# A minibinder interface on a Prevotella START-like domain

The target is a START-like domain-containing protein from Prevotella, and the sequence used may represent a single domain of it.

Target sequence: MSTNKKRILLEYELNANSPTVIWPLISEAGGLERWFADEVERNGNKLKFTWGTSYMNKDEKTATIIKEEKDRLIRFKWDDDDDDAAYCEMKIEIGEITNDCMLAITDFAEEGDLDSLRELWDDNMEMLHQASGI

The starting minibinder has 91 residues: MTDEEMQKLVDKLAMKIEFHLKAPPTKDGKANEHIVGAADELIELYRTTTSPTQRAIIRAGLEEALADLEEYGGNWEVLQEAAARVEAALA

A model of the two together, with the target as the first chain:
């Protein structure tokens, strides 16, 4: 039985005009290492993320990519998530008027956790802006 | 503050701790800061609240937070230090 996780959509305006500039940052190990985690390994559809820089302060998590469309979106599931309906998706969108890119994040949490999930993604996006200038 | 308002606040803080402990960390360390901040807020509420009913509510939240910090905090020194402060407040 799945948990009662709710789907949330978070949209972040990026300082970039081309999906090809953004795509490596959300799809490649080297790009993700700039903002999402301290170390990232990608082997086929498998991702391994490591946070922390010493053996004493370190977390690891793995995920499986379930959908990928170059220059548009990457969707993965955390391997330890028991909710079959839950996933994490990063999608590049282009504004019709400004032609500025946006990053649309789809993620899942129980209703009481949605504010904290937004907090987490706001923190991640601040790191993306800080590391890449976009 | 009413007892119901205190219960909601304590639940929110305890849920925030549990969430960030179980969620992927962030590269900037802010997930740990959210955990520590919420834990320290519970400690301050406990130290400054005189109502026996409200102190029982806060104590239950601190006990839940300590259990989560011990189970999910891993080897993070800052989280181990927060757990020690929570344990001291419960003593």
């Amino acid at each position: 039985m799945s948990t009662n996780k709710k789907r949330i959509l978070l949209e972040y305006e990026l300082n970039a005009n081309s999906p090809t500039v953004i795509w490596p940052l959300i799809s490649e190990a080297g790009g993700l290492e700039r903002w999402f985690a301290d170390e990232v390994e990608r082997n086929g559809n498998k991702l391994k993320f490591t946070w922390g820089t010493s053996y004493m302060n370190k977390d690891e998590k793995t995920a499986t990519i379930i959908k990928e469309e170059k220059d548009r979106l990457i969707r993965f599931k955390w391997d330890d998530d028991d909710d079959d309906a839950a996933y994490c998706e990063m999608k590049i969108e282009i504004g019709e008027i400004t032609n500025d890119c946006m990053l649309a994040i789809t993620d899942f949490a129980e209703e009481g956790d949605l504010d904290s999930l937004r907090e987490l993604w706001d923190d991640n996006m601040e790191m993306l802006h800080q590391a890449s200038g976009i | 503050m009413t007892d119901e308002e205190m219960q909601k606040l304590v639940d929110k803080l305890a849920m925030k701790i549990e969430f960030h402990l179980k969620a992927p960390p962030t590269k900037d360390g802010k997930a740990n800061e959210h955990i520590v901040g919420a834990a320290d807020e519970l400690i301050e509420l406990y130290r400054t609240t005189t109502s026996p009913t409200q102190r029982a509510i806060i104590r239950a939240g601190l006990e839940e937070a300590l259990a989560d910090l011990e189970e999910y905090g891993g080897n993070w020194e800052v989280l181990q230090e927060a757990a020690a402060r929570v344990e001291a407040a419960l003593a």

The site on the target has two neighbouring parts. One is a helix bearing the acidic Asp113, Glu119 and Asp123 alongside the nonpolar Leu117, Leu120 and Met127. The other is a surface of strands and loops that includes Trp35, Asp38, Trp51, Asn57 and Trp78. All structures described here, and every gain, loss or tie, are computed estimates rather than measurements.

## The binder's loops and the acidic helix

Carrying P24D, the modelled complex appears far less stable than that of the starting design. The binder's loop residue Pro24 rests against target Trp51, Lys61 and Trp78, whereas the aspartate variant cannot be placed reliably on the target. A charged side chain probably suits this aromatic surface poorly, and the loop may also miss proline's rigidity. The starting design remains the current lead.

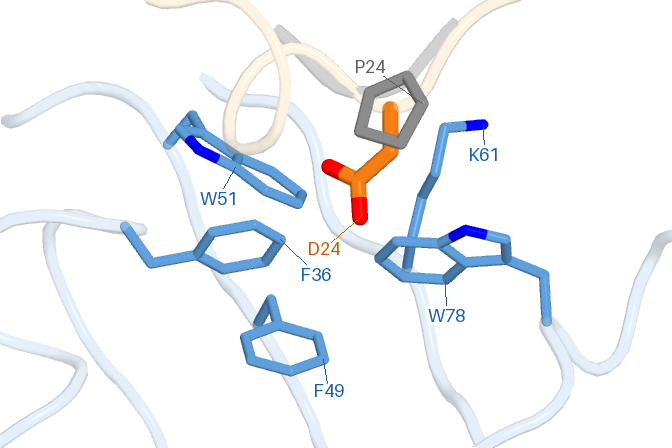
P24D, overlaid on the earlier pose near target Trp51, Lys61 and Trp78, with the old side chain gray, the new one orange and target residues blue. These views use one predicted model apiece and draw its polar contacts as dashes; the text follows the consensus of the predictions, so the two can differ.

The next design carries K16Q/N75L, and predicted binding is impaired. In binder helix 1, the salt bridge from Lys16 to target Glu119 becomes a hydrogen bond from glutamine. Loop residue Asn75 only grazes target Met56 and Asn57; leucine settles against Met56, while binder Trp76 loses contact with target Lys58. The lost charge pair is a plausible cause, but neither swap is tested alone.

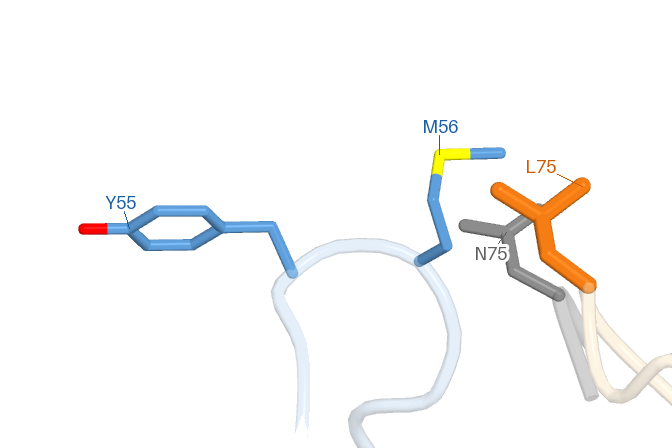
N75L beside target Tyr55 and Met56.

The computed effect of H34R is to stabilize the complex. In binder helix 2, His34 lies against target Glu119 and hydrogen-bonds to Asp123, while arginine forms salt bridges with both. Elsewhere, binder Lys22 gains a backbone hydrogen bond to target Lys61, and binder Lys27 loses its salt bridge to target Asp38. A long, positive side chain seems well matched to the paired acids, and this design becomes the current lead.

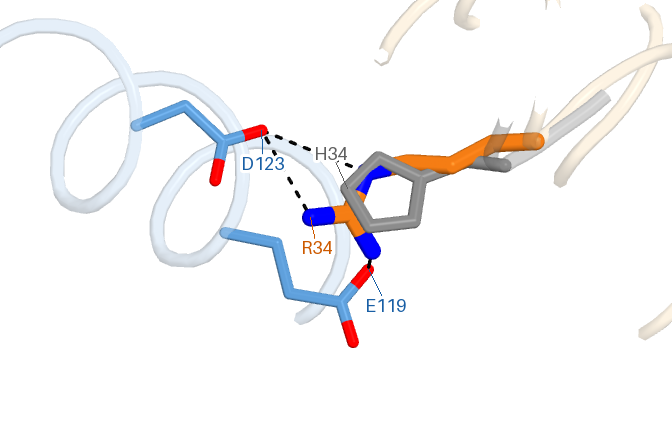
H34R with target Glu119 and Asp123.

For M15R, the prediction is essentially no change in affinity. Met15, in binder helix 1, touches target Gly112. Arginine keeps that contact and adds salt bridges to target Glu110 and Asp113, whose benefit may be offset by the cost of stripping water from the charges. The swap is not adopted here.

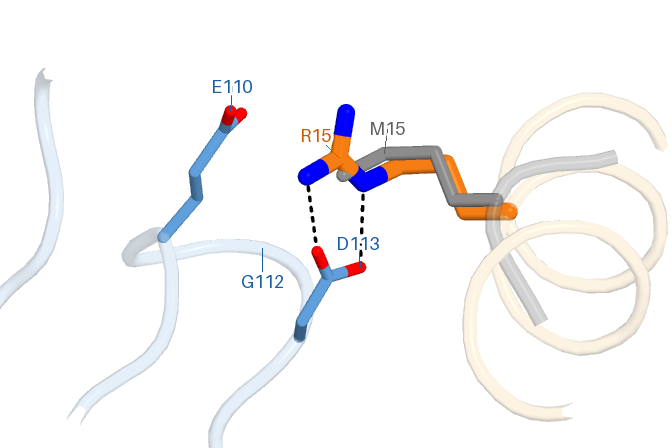
M15R with target Glu110, Gly112 and Asp113.

If W76N is made, the binder is expected to bind worse than the current lead. Its loop residue Trp76 spreads across target Trp51, Gly52, Asn57, Lys58 and Asp59, but asparagine merely brushes Asn57. A small amide apparently cannot replace the broad surface of the indole ring.

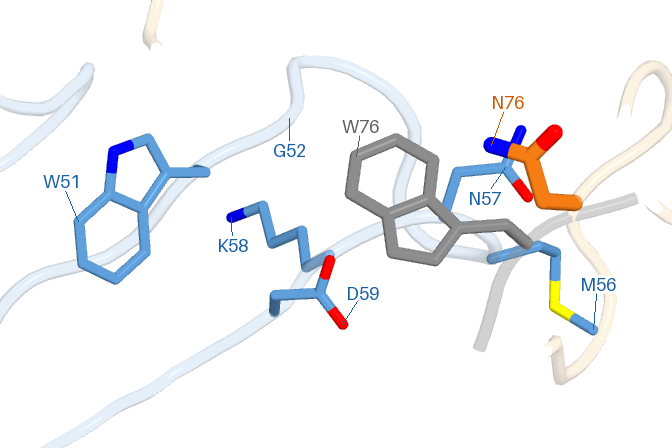
W76N among target Trp51, Gly52 and Met56 through Asp59.

Once H20F is introduced, the design becomes a tighter binder in the model. In the current lead, His20 of helix 1 makes only glancing contact with target Ser116, whereas phenylalanine lies against both Ser116 and Leu120. A close approach of like charges, binder Asp28 and target Asp123, also disappears. Covering the leucine with a nonpolar ring probably helps, and H20F joins H34R in the current lead.

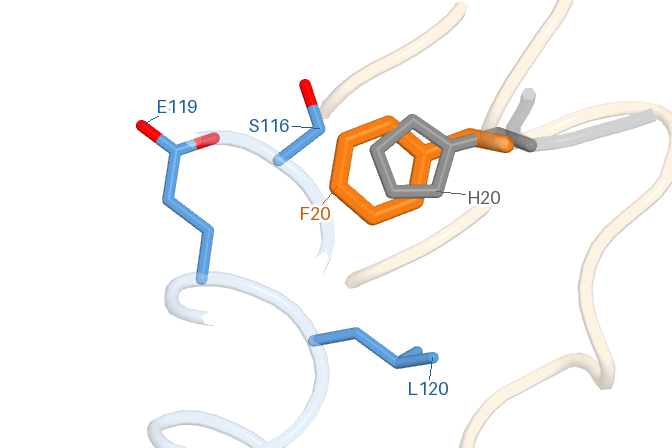
H20F with target Ser116, Glu119 and Leu120.

## The target's strands and loops

With E77D, the modelled complex appears about as stable as that of the current lead. Glu77, in binder helix 4, contacts target Met56 and Asn57 and bonds to Asn57 through its backbone. The shorter aspartate keeps the Asn57 contacts and adds a hydrogen bond there, but gives up Met56. These changes may cancel, and Glu77 stays.

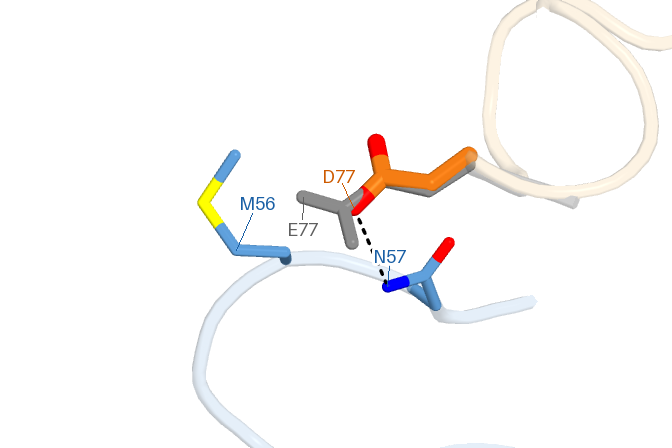
E77D beside target Met56 and Asn57.

The binder is next changed by K27I, and its predicted binding suffers. In the current lead, loop residue Lys27 lies along target Arg34, Trp35, Ala37 and Met127, hydrogen-bonds to the backbone of Glu33 and again pairs with Asp38. Isoleucine retains much of the packing but neither polar bond, and binder Glu77 stops resting against target Asn57. The lysine's charged tip therefore seems to matter.

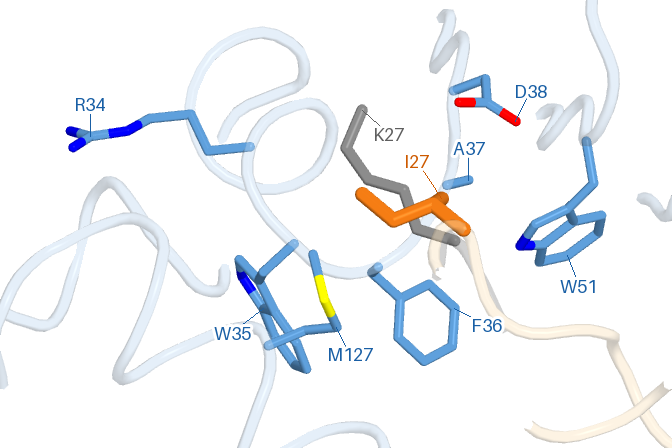
K27I among target Trp35, Ala37, Asp38 and Met127.

Together, P25F/R34H are computed to destabilize the complex. At binder loop position 25, phenylalanine keeps proline's backbone hydrogen bond to target Trp51 and its contacts with Trp51 and Asp59. At binder position 34, histidine offers hydrogen bonds to target Glu119 and Asp123 in place of salt bridges. Binder Trp76 also loses target Trp51 and Gly52, binder Asn75 loses a backbone bond to target Lys58, and binder Asp28 approaches the like-charged target Asp38. Undoing H34R probably contributes, though the share due to P25F is unknown.

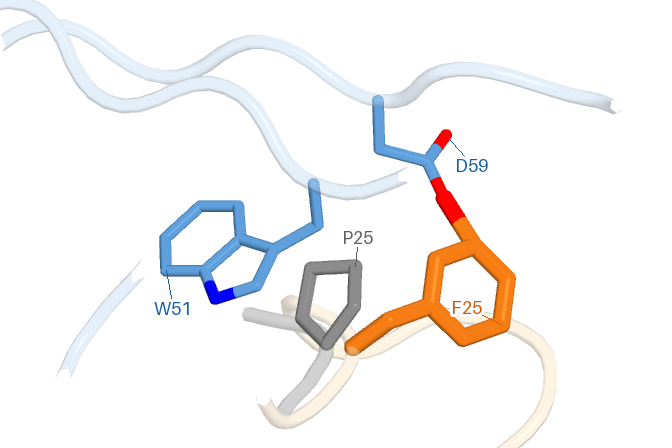
P25F with target Trp51 and Asp59.

## The helical face and the adjoining binder loop

For M15R/K30S, the predicted outcome is a gain of affinity. Binder Arg15 again bridges to target Glu110 and Asp113, now lying against Asp113 as well as Gly112. In helix 2, Ser30 keeps lysine's contact with target Asp123 and adds a hydrogen bond to it, while binder Glu77 gains one to target Asn57. M15R alone is neutral in an earlier background, which suggests a role for the serine or the combination, but K30S is never isolated. Both swaps enter the current lead.

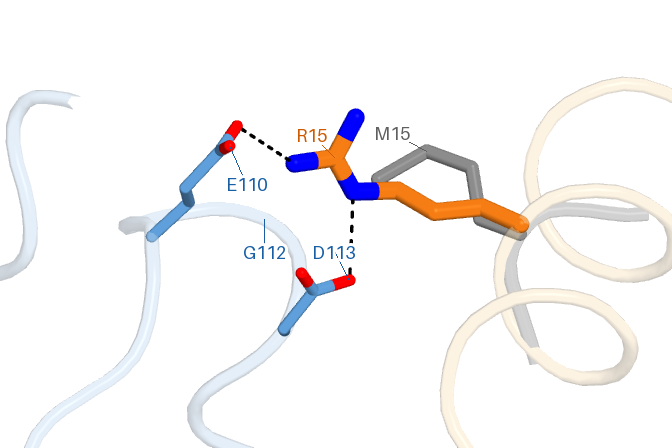
M15R, from the paired swap, with target Glu110, Gly112 and Asp113.

If K27F is made, the model has the binder holding the target less well. Phenylalanine at this loop position contacts target Trp35 through Asp38 and Met127, but cannot reproduce lysine's bonds to Glu33 and Asp38. As with isoleucine, nonpolar contact seems insufficient compensation.

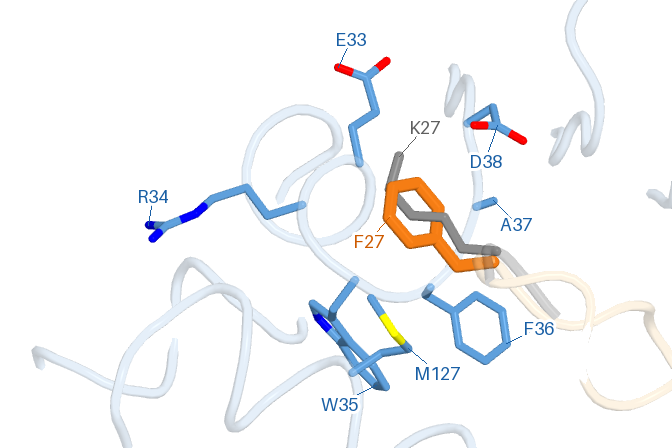
K27F near target Glu33 through Asp38 and Met127.

Once K16S/F19T is introduced, the design becomes a much weaker binder by prediction. In helix 1, Ser16 loses the salt bridge to target Glu119 and scarcely reaches Ser116. Binder Phe19 covers target Asp113, Ser116 and Leu117; threonine hydrogen-bonds to Asp113 but no longer meets the leucine. Hydrogen bonds from binder Asn75 and Glu77 to target Lys58 and Asn57 are lost too. Either shortened side chain could contribute.

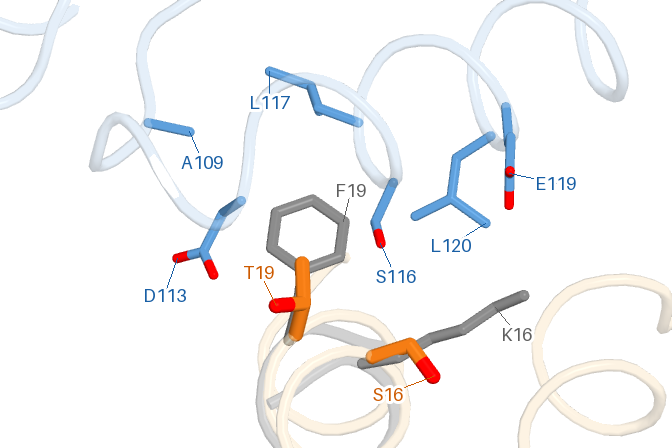
K16S/F19T with target Asp113, Ser116, Leu117 and Glu119.

Carrying F19K/E77S, the modelled complex looks far less stable than that of the current lead. Binder Lys19 forms a salt bridge with target Asp113 but abandons Ser116 and Leu117. Binder Ser77 keeps the hydrogen bonds to target Asn57 without glutamate's packing, and binder Asn75 trades its bond to target Lys58 for contact with Met56. Both designs lacking Phe19 fare very poorly, which suggests that the ring matters, although each includes a second swap.

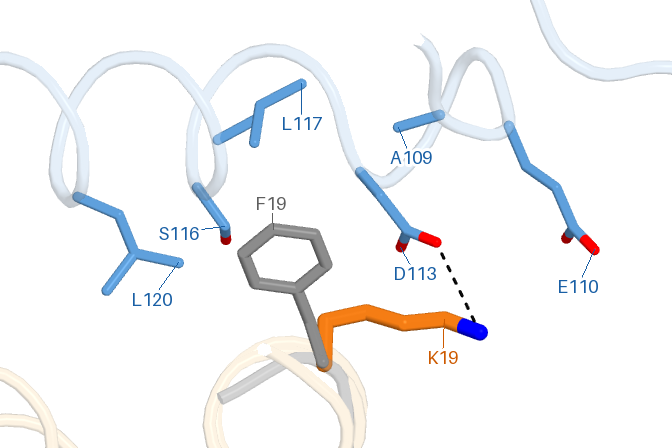
F19K near target Asp113, Ser116 and Leu117.

The binder is changed by T26Y/A31N, and a large predicted impairment follows. Its loop residue Thr26 and helix 2 residue Ala31 both sit at the edge of contact with the target. Tyrosine reaches target Leu120 and hydrogen-bonds to Asp123, while asparagine finds no lasting partner. Meanwhile, binder Ser30 loses its hold on Asp123, and binder Lys27 leaves target Met127. The larger side chains may displace their neighbours, but their effects cannot be separated.

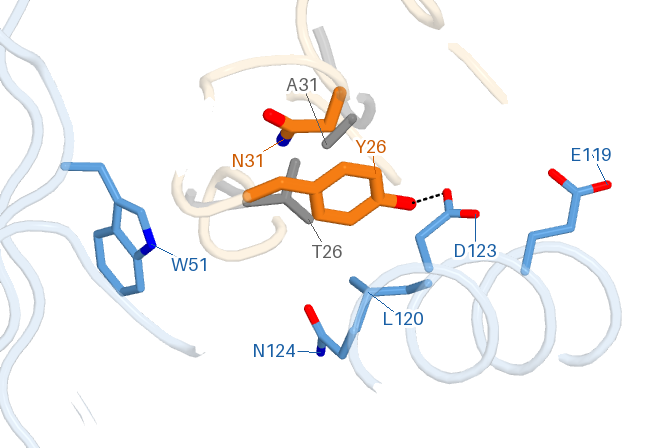
T26Y/A31N with target Trp51, Leu120, Asp123 and Asn124.

The computed result of R15H/A23E is a strongly destabilized complex. Binder His15 offers a hydrogen bond to target Asp113 in place of arginine's salt bridges. In the binder loop, Ala23 hardly meets target Lys61 and Leu120, whereas glutamate presses against the leucine. Binder Trp76 gains a hydrogen bond to target Asp59, but binder Asn75 and Glu77 lose contacts with target Lys58 and Asn57. Removing a positive charge and adding a negative one could both be costly beside an acidic helix.

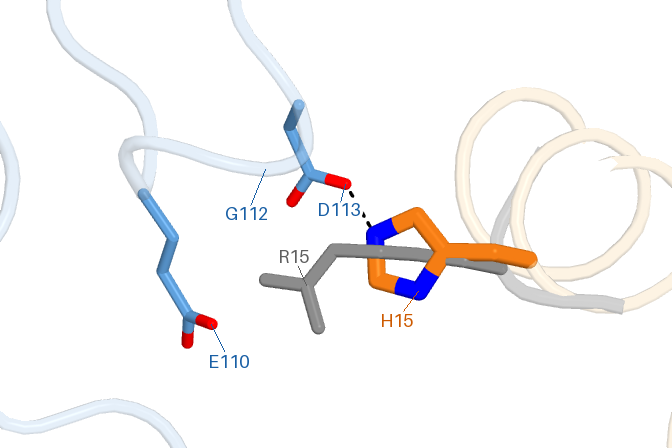
R15H with target Glu110, Gly112 and Asp113.

## The C-terminal turn of binder helix 1

For K22G, predicted affinity is about unchanged. Binder Lys22 only skims target Lys61 in the current lead, as does glycine, so the side chain appears to add little. The lysine is retained.

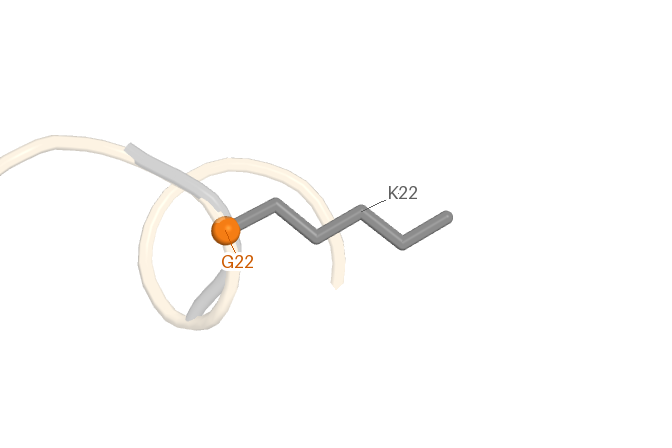
K22G, with no target residue near enough to be drawn.

If F20S is made, the binder is expected to bind worse. Its Phe20 rests on target Ser116 and Leu120, whereas serine makes no persistent contact, and binder Glu77 loses a hydrogen bond to target Asn57. Phenylalanine thus outperforms both histidine and serine, consistent with a preference for a large nonpolar group.

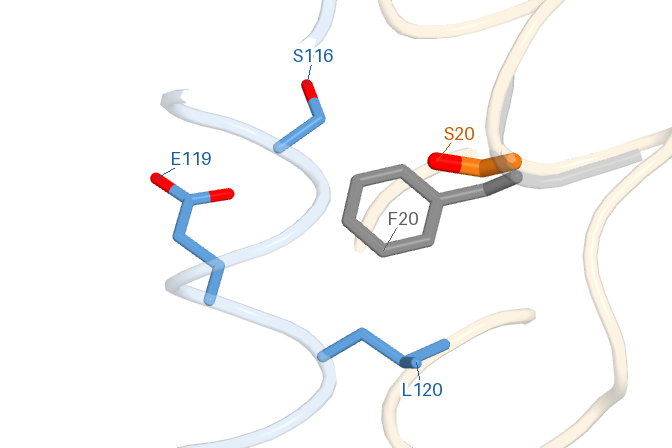
F20S with target Ser116, Glu119 and Leu120.

## The interface as a whole

The best design overall carries M15R/H20F/K30S/H34R. It is predicted to bind far better than the starting design, and its interface is modelled with confidence.

Final sequence: MTDEEMQKLVDKLARKIEFFLKAPPTKDGSANERIVGAADELIELYRTTTSPTQRAIIRAGLEEALADLEEYGGNWEVLQEAAARVEAALA

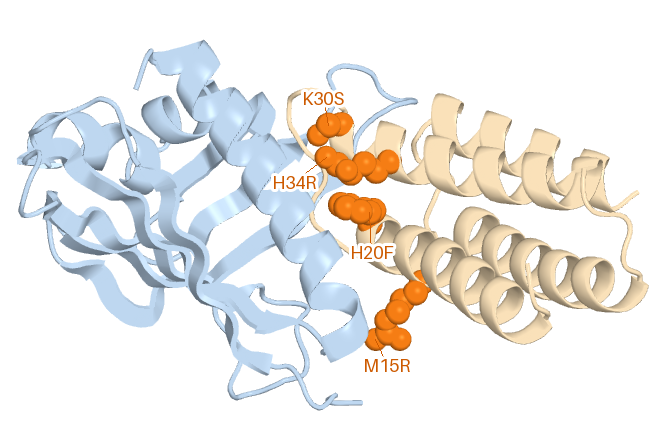
The final complex, with the target pale blue, the binder pale orange and side chains that differ from the start as orange spheres.

Along the target's acidic helix, the predictions favor long, positive binder side chains flanking nonpolar rings. The clearest cases are binder Arg34, between target Glu119 and Asp123, and binder Phe20, on target Leu120. The binder's Arg15, Lys16, Phe19 and small, polar Ser30 are also favored, though their support comes from paired swaps. Across the strands and loops, the predictions favor binder Pro24 against the target's tryptophans, a broad ring at binder position 76, and a lysine at position 27 that both packs and forms polar bonds. Binder positions 22 and 77 tolerate glycine and aspartate, respectively.

The predictions argue against an acid at binder position 24, nonpolar replacements for Lys27, and small polar residues in place of the interface rings. More tentatively, they disfavor added bulk at positions 26 and 31 and a shift toward negative charge facing the helix. A new salt bridge does not by itself ensure a predicted gain, particularly when existing packing is lost along with it.